# Tuning a minibinder against a Cytophagales lipocalin-like protein

The target, a lipocalin-like domain-containing protein from Cytophagales (possibly one domain of it): MKKSYSLLWCTMLVLAMAATGCKEKVKPVSERIAKAWTAESVKHGSTVVYTRGGSNNQTPAYSAFRLTLNNASGAKTATYTEFDGNTFNGSWDVENDNKLILSGLTPAPTGSGGRIEFTITSIEDAKLVLTRLTTSPKTGGSINEYTLTNP

The 73-residue starting binder: PIEIQYSENIKISILPDKENNKWMGYVIIKLKKNGEFEPKPSGYAYKGKSEEEAVKIAIEKAKEIAKKILAKQ

Predicted complex (target, then binder):
Amino acid sequence: MKKSYSLLWCTMLVLAMAATGCKEKVKPVSERIAKAWTAESVKHGSTVVYTRGGSNNQTPAYSAFRLTLNNASGAKTATYTEFDGNTFNGSWDVENDNKLILSGLTPAPTGSGGRIEFTITSIEDAKLVLTRLTTSPKTGGSINEYTLTNP
Amino acid sequence: PIEIQYSENIKISILPDKENNKWMGYVIIKLKKNGEFEPKPSGYAYKGKSEEEAVKIAIEKAKEIAKKILAKQ
Repeated sequence: MKKSYSLLWCTMLVLAMAATGCKEKVKPVSERIAKAWTAESVKHGSTVVYTRGGSNNQTPAYSAFRLTLNNASGAKTATYTEFDGNTFNGSWDVENDNKLILSGLTPAPTGSGGRIEFTITSIEDAKLVLTRLTTSPKTGGSINEYTLTNP
Repeated sequence: PIEIQYSENIKISILPDKENNKWMGYVIIKLKKNGEFEPKPSGYAYKGKSEEEAVKIAIEKAKEIAKKILAKQ
């Protein structure tokens, strides 16, 4: 006459174990993106202007492109070197796991007001594809895509 | 921006701007397509000690680039 309570107790235990084991912790994009990135290729609009190791690059200065996203001691700081050889320092954040925001960039990149936003088109352990959300006046008003690697 | 008609089909546009106490001249080459000048995706930047110097250098470099483009047409 007591087996009914034992079965109910086991059922509750099994449901609790199933609920506990249903989720694996997935690292947020903000942790995965926090690396030093260099350019593998760059598009200005639809035109590939740089490919690493290419002999006929329109914009060979992208060999010095660097985007370093730090996340040390709770500080999200960014160092950003563009094709013009200028380096900018500021902060970064990731919104909705799909948008990278650089802000407070000093000195301010031309036409940016110190803020540049990208769509995170894809992210892998050693590869990052960013599409700038706004036109770049430095490149003739194009929307630019950056295919980046770490190292 | 400063615009120069280089040839029938090539226009040069120079964007001067000051960045960290340095004058930059960004070069944009525009090509005629379907009767209109559209910017060629560009990535040319030149420094000068003044706006006048940055623009002068940028124009000189832009003409070199345009000459190469014209030679390929």

The site was made mostly of target loops, around Q58, D84, P107–T110 and P137–G140, with strand residues such as H44, N86 and F88 alongside. The binder met it chiefly through strands 2 to 5. None of these binders was made or tested; all structures and binding effects are predictions. Each mutant was compared with the parent, the best design up to that point.

## Strands 2 and 3 and their neighbors

M24Y, on strand 3, was predicted to weaken binding. Methionine had only grazed target D84 and N86, whereas tyrosine lay against N86 and hydrogen-bonded to it. Binder E19 also gained contact with target T110, so the contacts did not explain the decline.

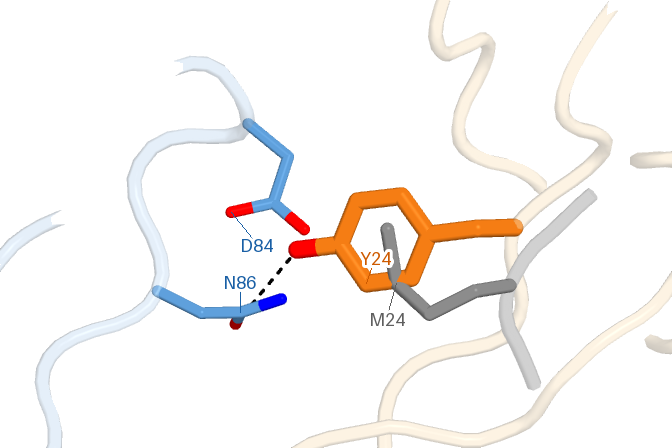
M24Y near target D84 and N86, with the old side chain gray, the new one orange and target residues blue. The close-ups each come from a single predicted structure, whose polar contacts are dashed; the description keeps to bonds found in a majority of the models.

The combination of N20Q, Y26D and A45M was a much poorer predicted binder, with no reliable placement on the target. In the parent, loop residue N20 had rested on target P107 and strand 5's A45 on target D84. Y26, on strand 3, had hydrogen-bonded to target D84 and lain against D84, T110 and K138. This mutant alone could not apportion the blame.

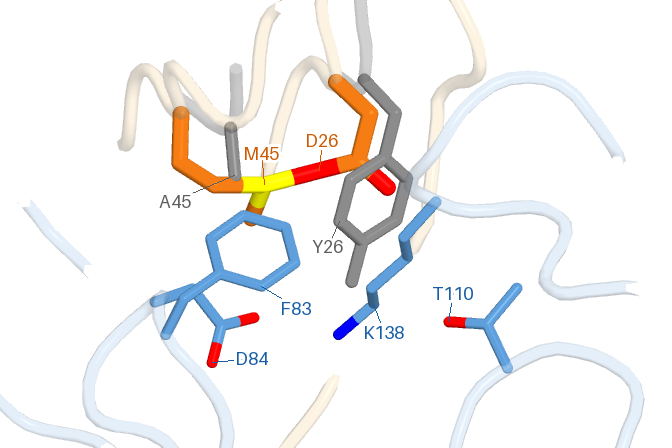
Y26D and A45M with target F83, D84, T110 and K138.

With Y26D alone, computed binding fell sharply, and the pose was again uncertain. This mutation could therefore account for the previous result. Aspartate probably cost the ring's broad contact while putting a negative charge near target D84.

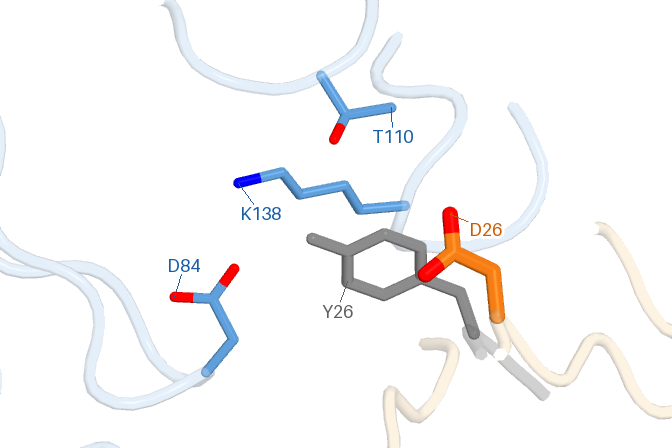
Y26D laid onto the parent's pose, with target D84, T110 and K138.

L15N, on strand 2, had a negative predicted effect. Leucine had nestled against target P137, and asparagine found no lasting partner. A proline ring offers a nonpolar surface, which likely suits a hydrocarbon side chain better than an amide.

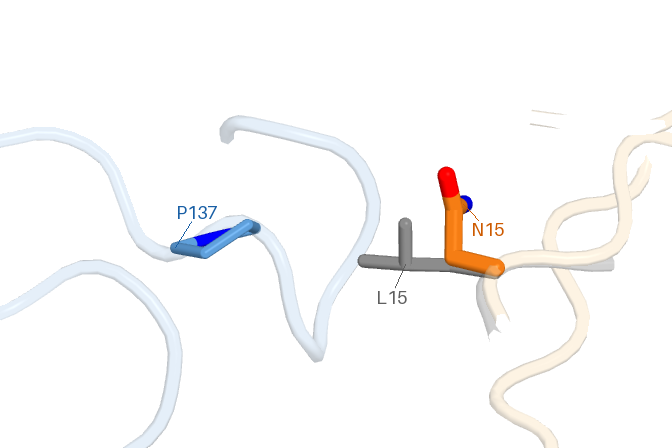
L15N beside target P137.

I28L, on strand 3, gave a poorer predicted binder. Both isomers touched target G140, but binder P39 lost its own contact with that glycine. Isoleucine branches next to the backbone, a shape that favors strands and may have supported the local fit.

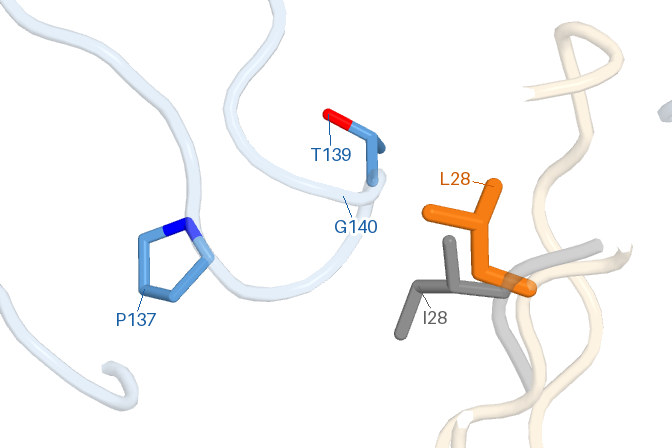
I28L with target P137, T139 and G140.

For L15Q, computed binding went down. The longer amide also failed to hold target P137, reinforcing the case for a nonpolar residue here, and binder P39 lost target G140. New contacts from binder E19 to target P109 and binder K22 to target N86 evidently did not compensate.

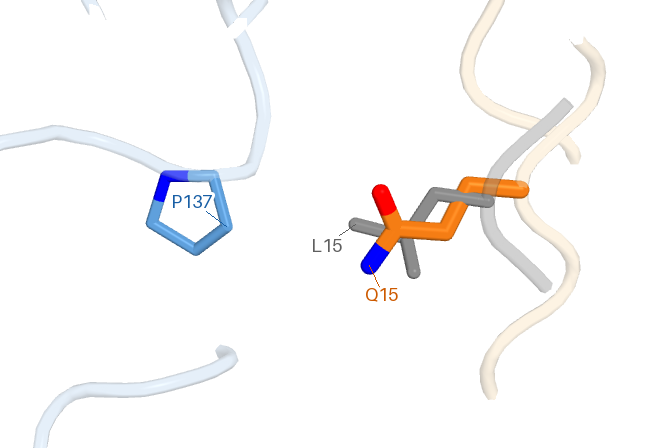
L15Q beside target P137.

## Around target T110 and N86

D17F, M24L and P39V together were predicted to weaken binding greatly. No dependable pose emerged. On strand 2, D17 had touched and hydrogen-bonded to target T110, a bond phenylalanine's side chain cannot make. That was a plausible cause, but M24 near target N86 and strand 4's P39 on target G140 had changed too.

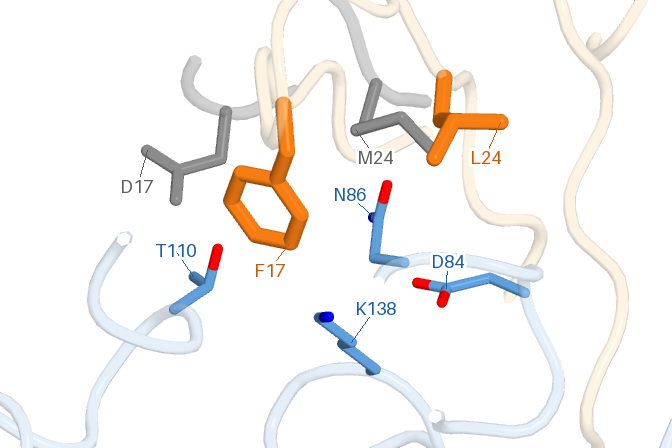
D17F and M24L with target D84, N86, T110 and K138.

The predicted effect of D17Q, E19D and Y26L was strongly negative, and the binder could not be placed with confidence. All three parent residues had touched target T110. E19, on strand 2, had also hydrogen-bonded to target N86, leaned on F88 and formed a salt bridge with K138. Shortening it, lengthening D17 or removing the Y26 ring could each have contributed.

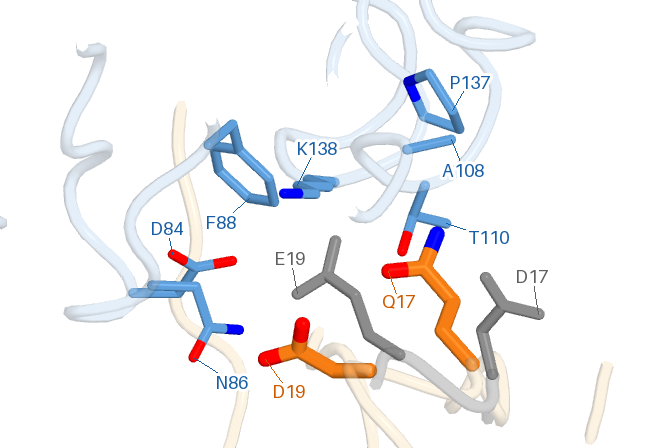
E19D and D17Q laid onto the parent's pose, with target residues including D84, N86, T110 and K138.

E19N was predicted to strengthen binding and became the parent. Asparagine kept a hydrogen bond to target T110 and rested against N86, although the salt bridge to target K138 was gone. Glutamate had sat close to the equally negative target D84, so relief from repulsion may have outweighed the lost bonds in this background.

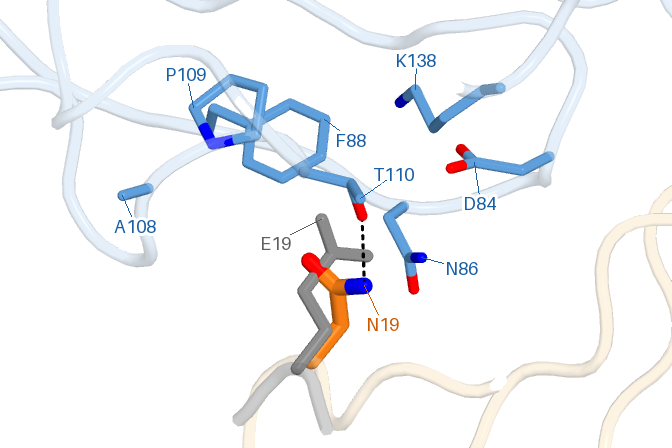
E19N with target residues including D84, N86, F88, T110 and K138.

D17E sent computed binding steeply down. Glutamate still touched and hydrogen-bonded to target T110, but binder N19 lost its hydrogen bond to that threonine and binder Y26 lost contact with it. The charge was unchanged, suggesting that the extra methylene disturbed a closely fitted cluster.

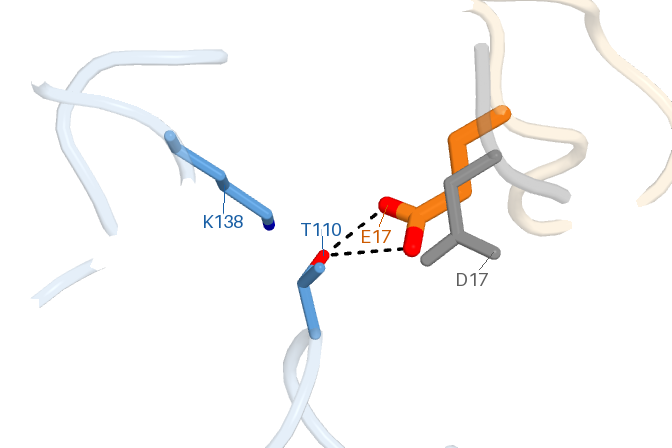
D17E with target T110 and K138.

Combining N19D, G43R and Y44L produced a far poorer predicted binder, without a trustworthy pose. Aspartate returned negative charge to the vicinity of target D84. Arginine added bulk where the binder's loop glycine had skimmed target H44, Q58, T59, F83 and T139, and leucine replaced a strand 5 ring lying on target Q58. These effects could not be separated.

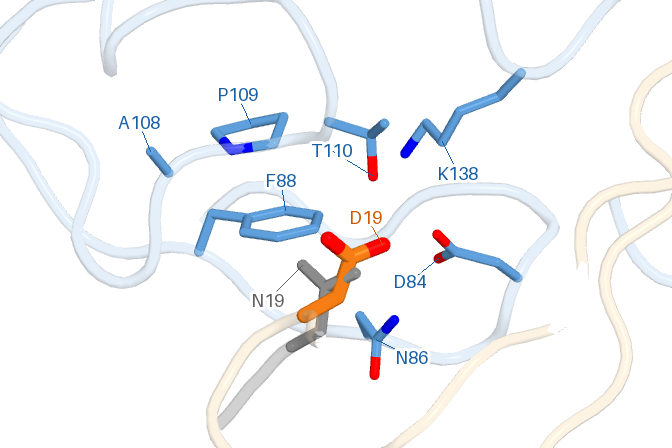
N19D laid onto the parent's pose, with target residues including D84, N86, T110 and K138.

## Strand 4 and the target N86 side of strand 3

With P39V alone, computed binding went up, and valine was carried forward. Like proline, it lay against target G140. Binder G43 gained a backbone hydrogen bond to target T59, while binder P41 lost target H44 and Q58, and Y26 lost target T110. Valine suits strands better than proline and may have let this segment resettle, though the mixed contact changes left the reason open.

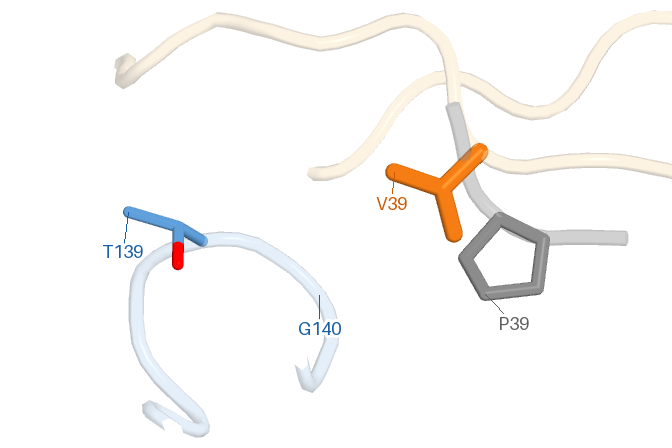
P39V with target T139 and G140.

M24Y, made in this parent, had a large negative predicted effect. Once more, tyrosine turned methionine's glancing contact into packing and a hydrogen bond with target N86. The ring may have carried a cost in strain or burial that the contacts did not reveal.

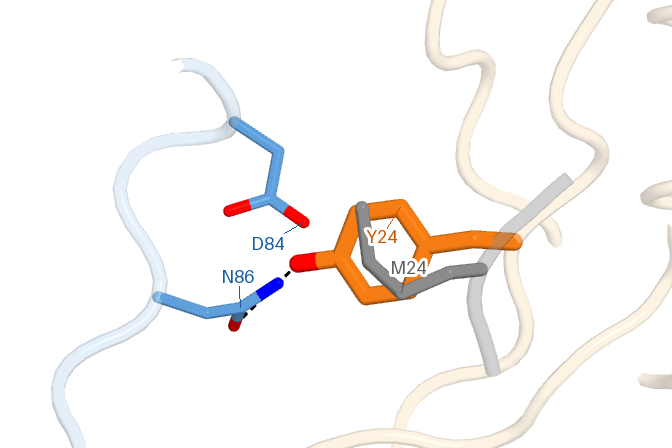
M24Y with target D84 and N86.

K22Q, on strand 3, was predicted to weaken binding. In this parent, lysine hydrogen-bonded to target N86, whereas glutamine made no persistent contact. Lysine's greater reach probably mattered.

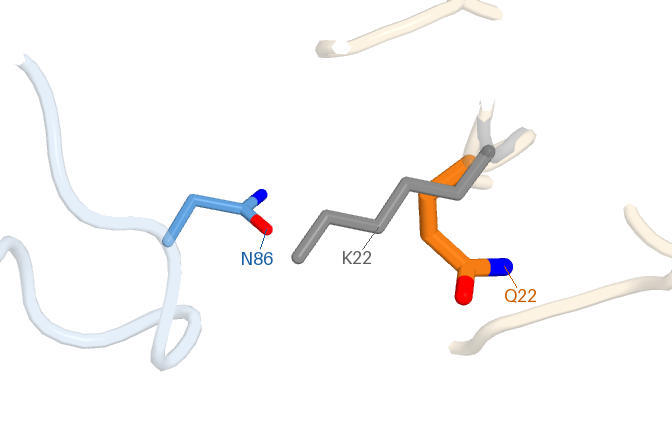
K22Q near target N86.

## Across the sheet and its loops

N19E, K30Y and P41A together made a better predicted binder, and all three passed into the new parent. N19 had by now been resting on target F88. Glutamate kept that contact and restored the bonds to target N86, T110 and K138, along with the closeness to D84. On strand 3, Y30 just reached target G140, where lysine had had no steady partner. On strand 4, A41 brushed target Q58, whereas proline had lain on target T47.

Elsewhere, binder Y26 gained target F83 and binder K40 lost its hydrogen bond to target Q58. Binder S42 switched from backbone to side-chain bonding with target H44 and gained a backbone bond to Q58. No single mutation could be credited, so this did not establish glutamate as superior to asparagine.

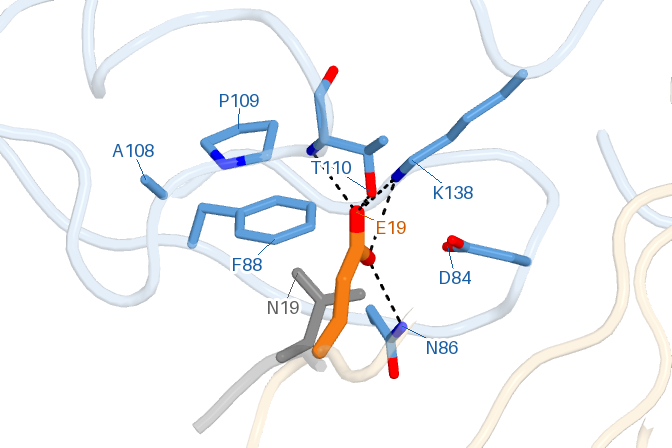
N19E with target residues including D84, N86, F88, T110 and K138.

N21G left computed binding essentially unchanged, and the parent was kept. Neither residue at this loop position engaged the target consistently, which probably explained the tolerance.

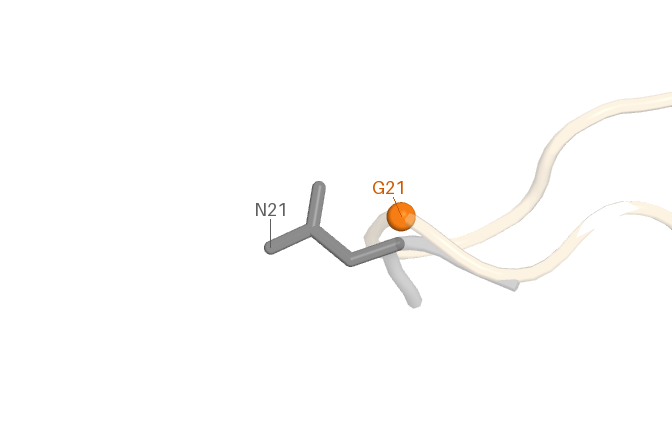
N21G, with no target residue close enough to be drawn.

Y44F, on strand 5, had a positive predicted effect and was retained. Phenylalanine lay on target Q58 as tyrosine had, and binder K22 regained its hydrogen bond to target N86. The hydroxyl had made no evident bond to the target, so removing it may have spared the cost of stripping away its water.

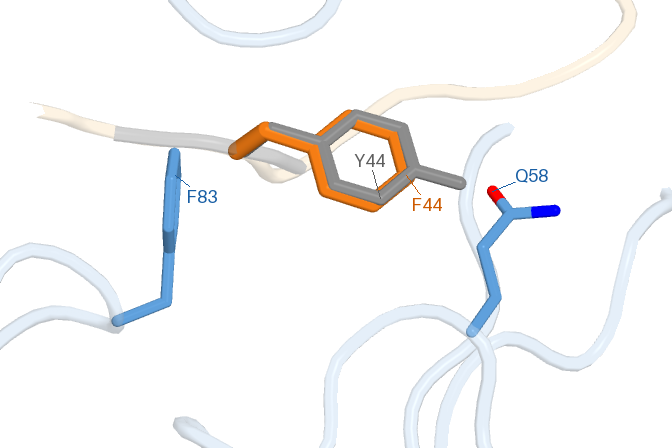
Y44F with target Q58 and F83.

## The whole interface

That last mutant was the best design, differing from the start by K30Y, P39V, P41A and Y44F. It was a far better predicted binder, with a confidently modelled interface.

Its sequence: PIEIQYSENIKISILPDKENNKWMGYVIIYLKKNGEFEVKASGFAYKGKSEEEAVKIAIEKAKEIAKKILAKQ

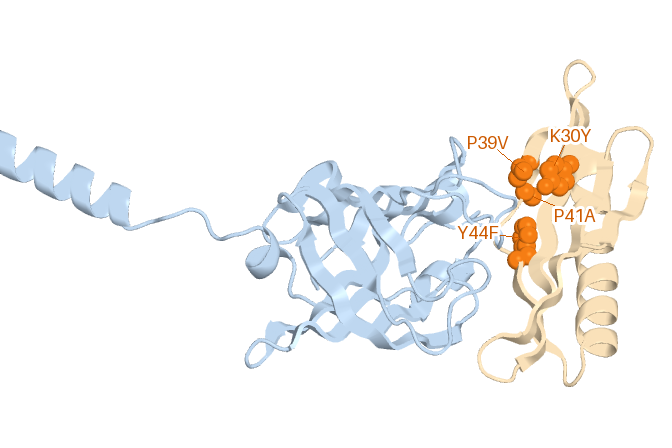
The final complex, with the target pale blue, the binder pale orange and side chains differing from the start as orange spheres.

The predictions favor a binder with a short acid, D17, at target T110 and an aromatic hydrogen-bond donor, Y26, against target F83, D84 and K138. Binder position 19 suits a polar residue able to bond to target T110; both asparagine and glutamate featured in improvements. The long K22 is preferred for reaching target N86.

Around this center, they favor nonpolar L15 on target P137, the branched I28 and V39 near target G140, and F44 on target Q58. Binder S42 and G43 supply hydrogen bonds to target H44, Q58 and T59, although neither was changed in isolation.

They disfavor amides at binder position 15, glutamate at 17, glutamine at 22, aspartate at 26 and leucine at 28. Tyrosine at 24 is also disfavored, despite the hydrogen bond it adds.